# Fitting a minibinder to an acidic surface

How does a small protein hold on to a surface crowded with carboxylates? Water solvates these groups well, so covering them has a cost that new interactions must repay. Our target, a DUF4375 domain-containing protein from Eubacteriales, poses this problem at a site where acidic helices lie beside glycine-containing loops.

Target sequence: MLTEDWMMRQVDALARSIAYLVFQKESTGYVPAGAAEDAALDELHRRLLEKVNAGDIGGAEDLLFAESDPDDRRYLELAVDFYARLNDLTDAQLEAAGFGRDELEEGLRDMAGRFGVSLL

The binder has 69 residues and presents two helices to the site.

Starting binder: SNKILIKIIKPIYFALKPRLREIRRRLAARKAAGADSEEDEEEDARDEAEIEILQPMVLATRRMIFALQ

The predicted pose of the binder on its target:
Amino acid sequence: MLTEDWMMRQVDALARSIAYLVFQKESTGYVPAGAAEDAALDELHRRLLEKVNAGDIGGAEDLLFAESDPDDRRYLELAVDFYARLNDLTDAQLEAAGFGRDELEEGLRDMAGRFGVSLL
Amino acid sequence: SNKILIKIIKPIYFALKPRLREIRRRLAARKAAGADSEEDEEEDARDEAEIEILQPMVLATRRMIFALQ
């Protein structure tokens, strides 16, 4: 209970720090821009949410890592949104999908590291 | 070479990750069902111990794949 609350705060702090420091945003959300150049990002965003809604959180994470281009930081913005959404799920919802709350920080740190963003 | 190492590590990662997900799901299912007998508590402990072994391995293999790409 208290440990899970602390883990949620760590992921929230990490996600907000990336949003603020890298993207100059106060929120962690990805907002589809609607431009043609963002079509691949918007499609990936849709596919990630589709997998999460189907209970395939591990598969969604695999898709995110596989489709993200580490030379295009817009994929990190999408990753921040993804982990922030998962962080809003209950422990019961995460575990029912076979995903641990502690894996959220691990995944977000790994994704940020792929883009050269080091957050201690 | 990095191509050879990736060919070794990727199958390990993709075998370990579904196993971790399976164990977490069955642990969650017992807890949701209210299964709290002595036998259930022993199964919970075994699953929790296996998660503690598997999760660092999944993380390490994923990081190795990223480092080699």
């Amino acid at each position: 209970m208290l440990t899970e609350d602390w883990m949620m705060r760590q992921v929230d702090a990490l996600a907000r720090s990336i949003a603020y420091l890298v993207f100059q945003k106060e929120s962690t959300g990805y907002v589809p821009a609607g431009a043609a150049e963002d079509a691949a990002l918007d499609e990936l965003h849709r596919r990630l949410l589709e997998k999460v809604n189907a209970g395939d959180i591990g598969g969604a994470e695999d898709l995110l890592f596989a489709e993200s281009d580490p030379d295009d930081r817009r994929y990190l913005e999408l990753a921040v949104d993804f982990y922030a959404r998962l962080n809003d799920l209950t422990d019961a919802q995460l575990e029912a999908a076979g995903f641990g709350r502690d894996e959220l920080e691990e995944g977000l740190r790994d994704m940020a590291g792929r883009f050269g963003v080091s957050l201690l | 070479s990095n191509k050879i190492l990736i060919k070794i590590i990727k199958p390990i990662y993709f075998a370990l990750k579904p196993r971790l997900r399976e164990i977490r799901r069955r642990l969650a299912a017992r807890k949701a069902a209210g299964a709290d007998s002595e036998e259930d508590e022993e199964e919970d402990a075994r699953d929790e111990a296996e998660i503690e072994i598997l999760q660092p391995m999944v993380l390490a293999t994923r990081r190795m794949i990223f480092a080699l790409q």

Every structure and every effect on binding here is computed, a presumably reasonable guess rather than a measurement. Each variant is made from the best design so far, called the template, and is compared with it. Edits always refer to the binder.

## The contact face and its edges

Problem: Binder Arg63, on helix 2, rests against target Asp110 and forms a salt bridge with it. Is R63I predicted to be deleterious to binding?

Solution: Yes, severely. No reliable pose emerges, so we cannot describe new contacts. Isoleucine offers a carboxylate neither charge nor a hydrogen bond, which probably explains the loss.

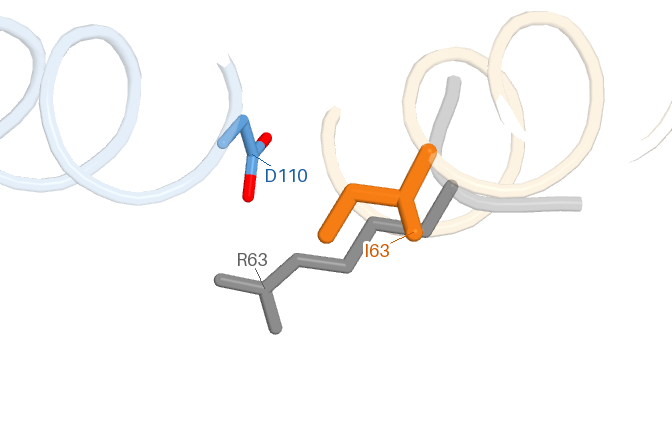
R63I, overlaid on the template's pose near target Asp110, with the old side chain gray, the new one orange and the target blue. Each close-up shows one of several predicted models, with close polar atoms joined by dashes; the text goes by what most predictions agree on, which may be fewer bonds.

Problem: Binder Arg21, on helix 1, lies against target Gly98 and Phe99, hydrogen-bonds to the Gly98 backbone and pairs with Glu103. After R21M, should we expect the binder to attach better?

Solution: No, it is predicted to attach less well, and its placement becomes uncertain. Methionine keeps much of the length but lacks a polar tip, which may matter beside exposed loop backbone.

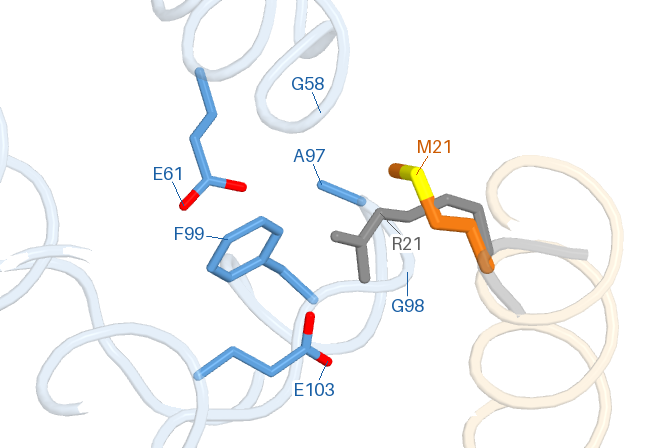
R21M among target residues including Gly98, Phe99 and Glu103.

Problem: Farther along helix 1, binder Ala28 touches target Glu95. Does A28R hurt predicted binding?

Solution: Yes, it hurts badly, leaving no trustworthy pose. Arginine beside glutamate sounds attractive, but a spot that fits a methyl group may lack room for so long a side chain.

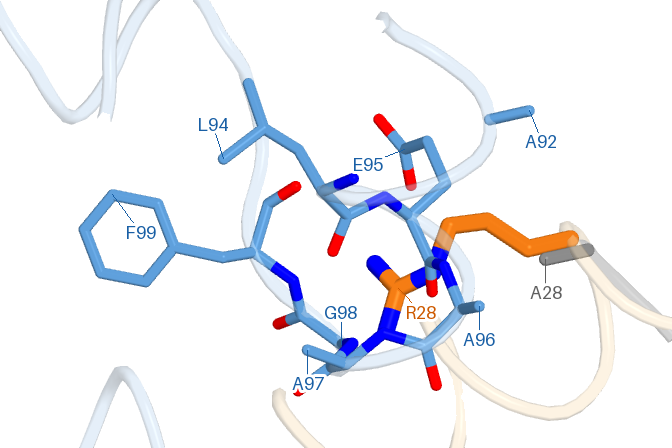
A28R, overlaid on the template's pose near target Glu95, Ala96 and Ala97.

Problem: Binder Phe66, near the end of helix 2, leans on target Phe65 and Arg114. True or false: F66Q changes modelled binding very little.

Solution: False; predicted binding deteriorates sharply, and the binder cannot be placed with confidence. Glutamine presumably cannot replace a broad aromatic face against the target's ring and arginine. The starting design is still the template.

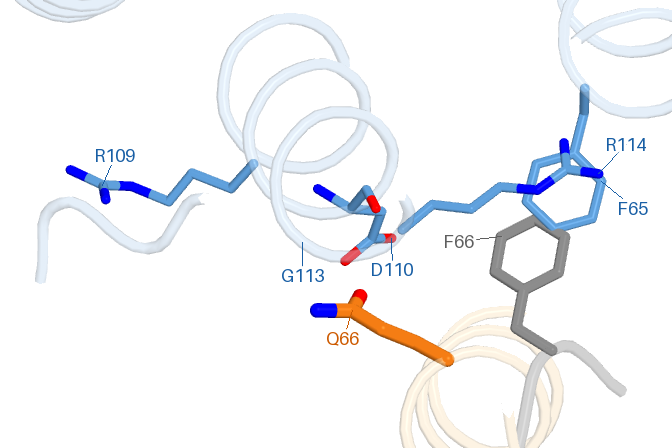
F66Q with target Phe65, Asp110 and Arg114 nearby.

## Along helix 2

Problem: Binder Gln55 hydrogen-bonds to target Asp102 and Glu106 and lies against Glu103. Is Q55Y deleterious in the prediction?

Solution: No; it is predicted to be highly advantageous, and this variant becomes the template. Tyr55 keeps the contact with target Glu103 without those hydrogen bonds. Elsewhere, binder Arg63 gains a salt bridge to target Glu106, and binder Phe66 reaches target Asp110. The ring may seat the whole helix better, outweighing hydrogen bonds that water can also supply.

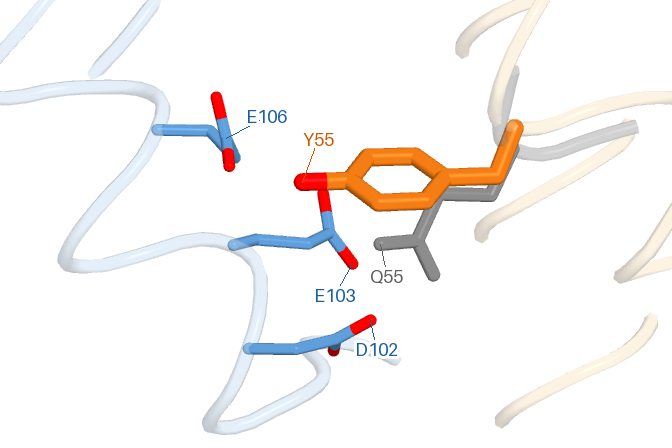
Q55Y beside target Asp102, Glu103 and Glu106.

Problem: Binder Arg63 now bridges to both Glu106 and Asp110 of the target. Would you expect better attachment after R63H?

Solution: No, the modelled binder attaches less well. His63 makes a hydrogen bond to target Asp110, but the salt bridges disappear. Shorter and mostly uncharged, histidine seems only a partial substitute. As with isoleucine, the result suggests that a long cation suits this position.

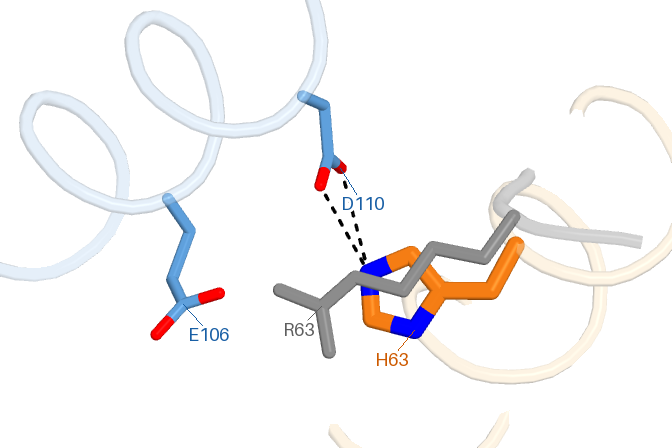
R63H beside target Glu106 and Asp110.

Problem: Binder Met57 has no consistent contact with the target. Does M57L hurt computed binding?

Solution: No, it helps, and the edit joins the template. Leu57 makes no lasting contact either, so the interface does not explain the gain. Better packing within the binder is one possibility.

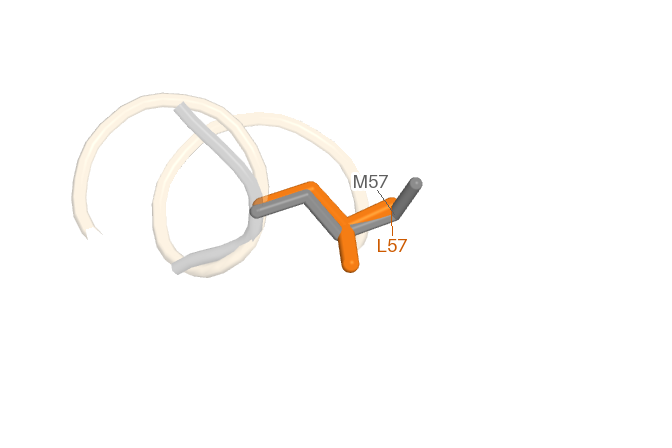
M57L, with no target residue close enough to draw.

## Along helix 1

Problem: Binder Phe14 only grazes target Asp62. True or false: compared with the template, F14A changes predicted binding very little.

Solution: False; it deteriorates greatly. Ala14 has no steady partner on the target, and binder Phe66 loses its contact with target Asp110. The faint original contact hardly explains so large an effect; perhaps the ring supports the arrangement of the binder's helices.

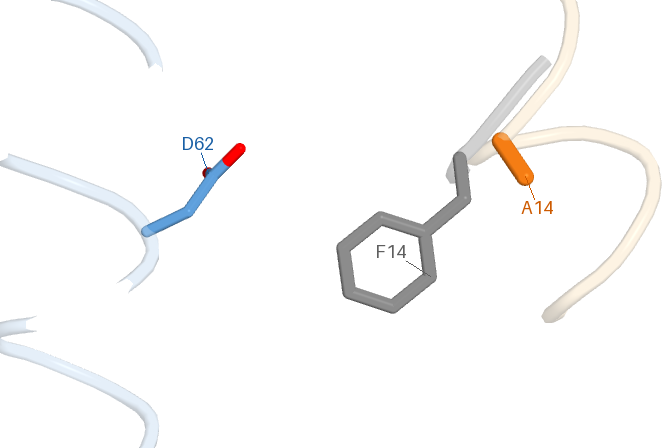
F14A near target Asp62.

Problem: In the current template, binder Arg21 forms its salt bridge with target Asp56. Is R21Q expected to be deleterious to binding?

Solution: No; the prediction finds it advantageous, and it is carried forward. Gln21 settles against target Gly98. Binder Tyr13 and Phe14 gain packing against target Asp62, and binder Lys17 gains a hydrogen bond to the backbone of target Gly58. A shorter polar residue may let helix 1 sit more snugly. Charge thus seems dispensable here, although methionine, tested in an earlier template, is not a direct comparison.

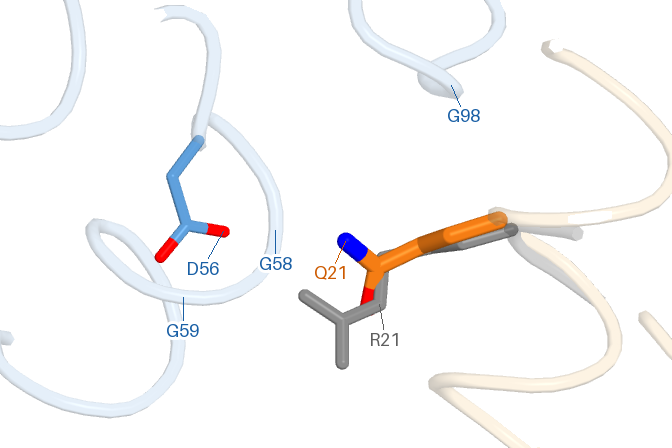
R21Q with target Asp56, Gly58, Gly59 and Gly98.

Problem: Binder Arg25 hydrogen-bonds to the backbones of target Gly55 and Ala97, and rests on the latter. Can you say whether the modelled binder attaches better after R25N?

Solution: It is predicted to attach far less well. Asn25 trades those contacts for a hydrogen bond to the backbone of target Ala96. Asparagine is probably too short to span separate stretches of the target as arginine does.

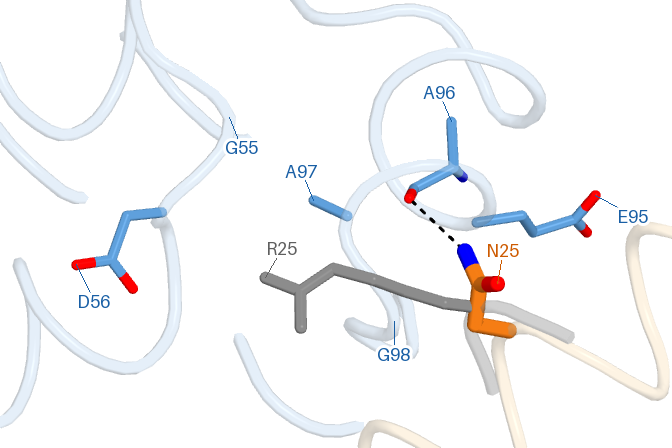
R25N near target Gly55, Ala96 and Ala97.

## Where helix 2 meets the target's helices

Problem: Return to binder Phe66, which sits against target Phe65 and Arg114. Does F66R hurt predicted binding?

Solution: Yes, it hurts a great deal. Arg66 still touches target Arg114 but loses Phe65. The likely costs are the missing aromatic packing and the closeness of like charges: even an acidic site has corners that do not suit a cation.

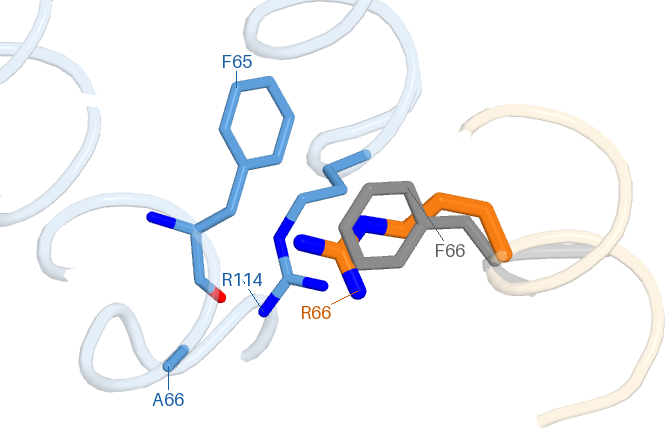
F66R beside target Phe65, Ala66 and Arg114.

Problem: Binder Tyr55 lies against target Glu103. True or false: Y55T makes very little difference to computed binding.

Solution: False; computed binding deteriorates. Thr55 merely brushes target Asp102 and Glu103, and binder Phe14 loses its packing with target Asp62. Threonine keeps a hydroxyl, but apparently lacks the reach and surface of the ring.

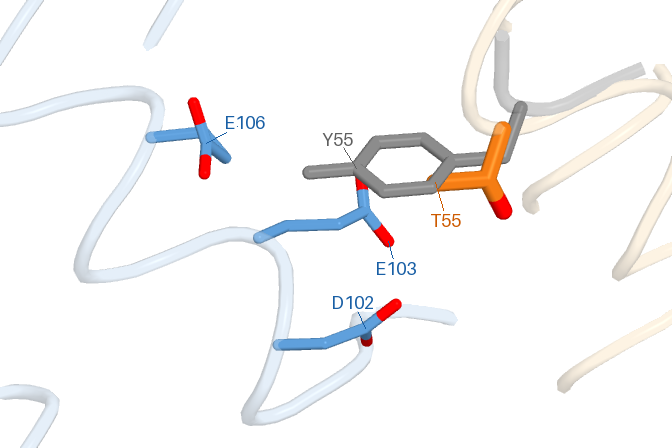
Y55T near target Asp102, Glu103 and Glu106.

Problem: Binder Arg62 forms salt bridges with target Glu61 and Asp110, and packs against Phe65 and Asp110 there. Is R62M deleterious to modelled binding?

Solution: Yes, strongly, and no dependable pose remains. Methionine could supply packing but cannot pair with acids, so the charged link between the target's helices is probably what matters.

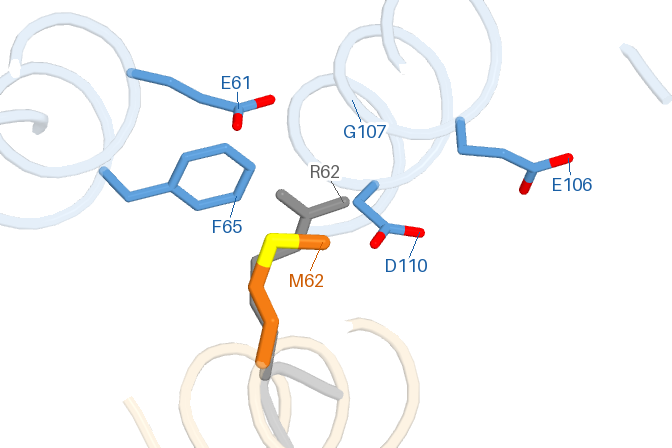
R62M, overlaid on the template's pose near target Glu61, Phe65 and Asp110.

Problem: Consider binder Tyr55 again, still resting on target Glu103. Would you expect the binder to attach better after Y55E?

Solution: No, its predicted attachment is much poorer, and its position is unresolved. The edit introduces a carboxylate near target Asp102, Glu103 and Glu106, making repulsion the likely cause.

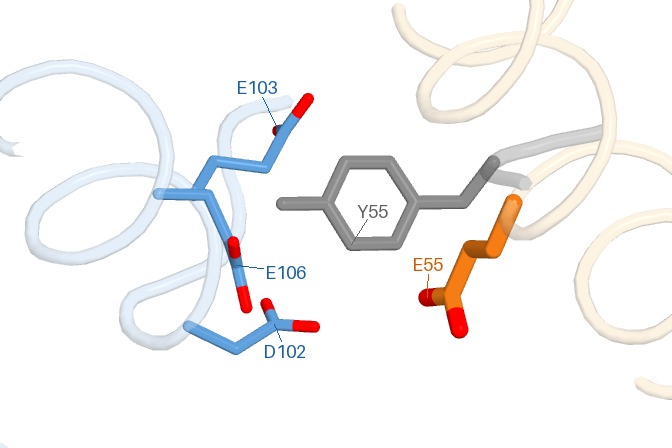
Y55E with target Asp102, Glu103 and Glu106.

Problem: The template retains binder Phe66 against target Phe65 and Arg114. Does F66W hurt binding in the prediction?

Solution: No, predicted binding is essentially unchanged, and the template keeps phenylalanine. Trp66 contacts target Arg114 and exchanges Phe65 for Pro70. Taken with glutamine and arginine, this suggests that an aromatic face matters more than its exact partner.

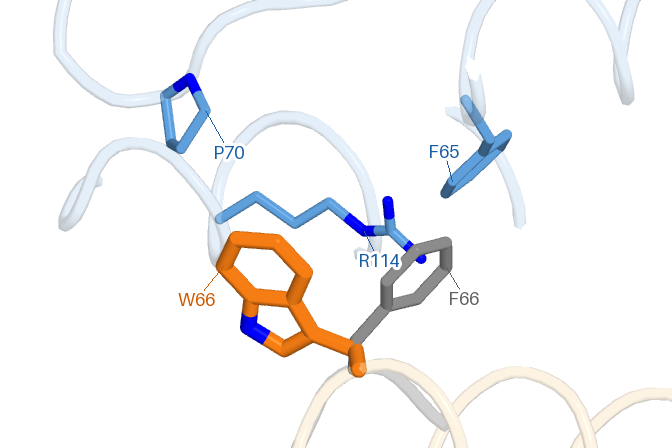
F66W beside target Phe65, Pro70 and Arg114.

Problem: Binder Leu59 presses against target Glu106. True or false: L59V leaves modelled binding nearly unchanged.

Solution: False; it deteriorates steeply. Val59 scarcely reaches target Glu106. Valine is shorter and, being branched at its beta carbon, less comfortable in a helix; either property could contribute.

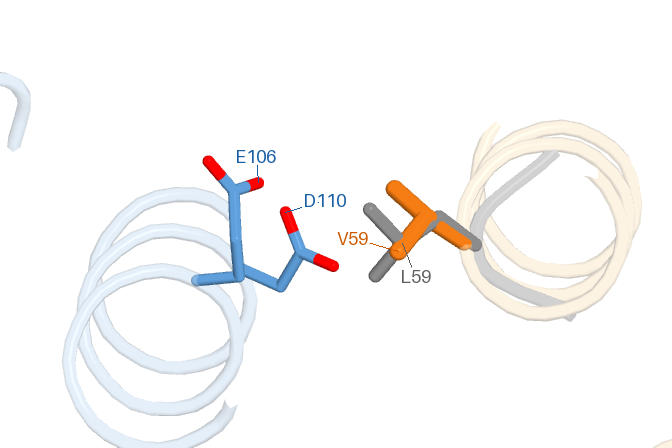
L59V near target Glu106 and Asp110.

## The binder's N-terminal region

Problem: Binder Ile4, early in helix 1, makes no sustained contact with the target. Is I4E predicted to be deleterious?

Solution: No; it comes out as advantageous and enters the template. Glu4 also lacks a steady target partner, although binder Phe66 regains contact with target Asp110. Direct contacts at the edited position offer no explanation. Glutamate may favor the start of the helix or suit a solvent-facing position.

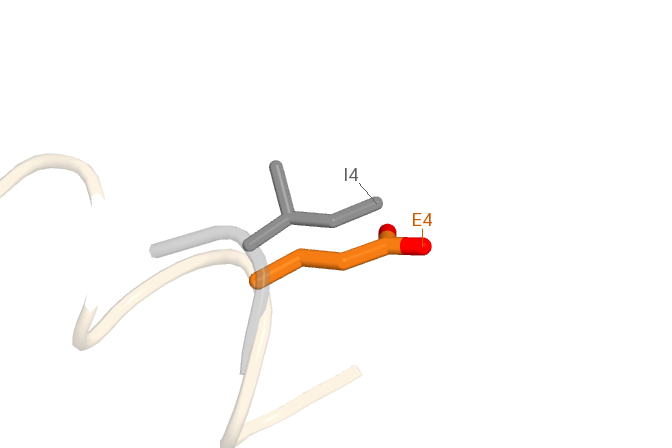
I4E, with no target residue near enough to show.

## The interface as a whole

The best design combines I4E, R21Q, Q55Y and M57L. It is predicted to bind far better than the start, with a confidently modelled interface.

Final binder: SNKELIKIIKPIYFALKPRLQEIRRRLAARKAAGADSEEDEEEDARDEAEIEILYPLVLATRRMIFALQ

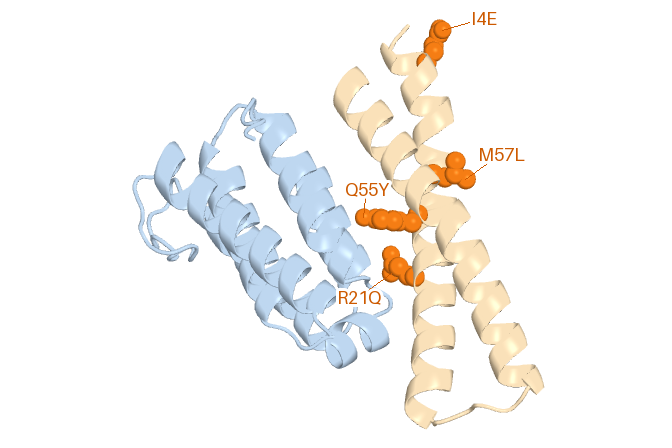
The final complex, with the target pale blue, the binder pale orange and the side chains changed by I4E, R21Q, Q55Y and M57L as orange spheres.

What, then, does this target want? The predictions favor long cations at particular places: binder Arg62 and Arg63 facing target Glu61, Glu106 and Asp110, and binder Arg25 reaching the target's backbone. Binder Lys17 and Arg24 also form salt bridges, and binder Tyr13 hydrogen-bonds to target Asp62, but no variant tests their importance.

Around these charges, the predictions favor well-fitted packing from the binder: tyrosine at 55, leucine at 59, phenylalanine or tryptophan at 66, phenylalanine at 14 and a small residue at 28. They also prefer glutamine at 21, leucine at 57 and glutamate at 4, though none is a steady contact in the final complex.

They disfavor removing the charge at binder positions 62 or 63, shortening the side chains at 14, 25, 55 or 59, and placing an acid at 55. Nor do they reward arginine at 28 or 66: on this acidic surface, positive charge appears to help only where its shape and neighbors suit it.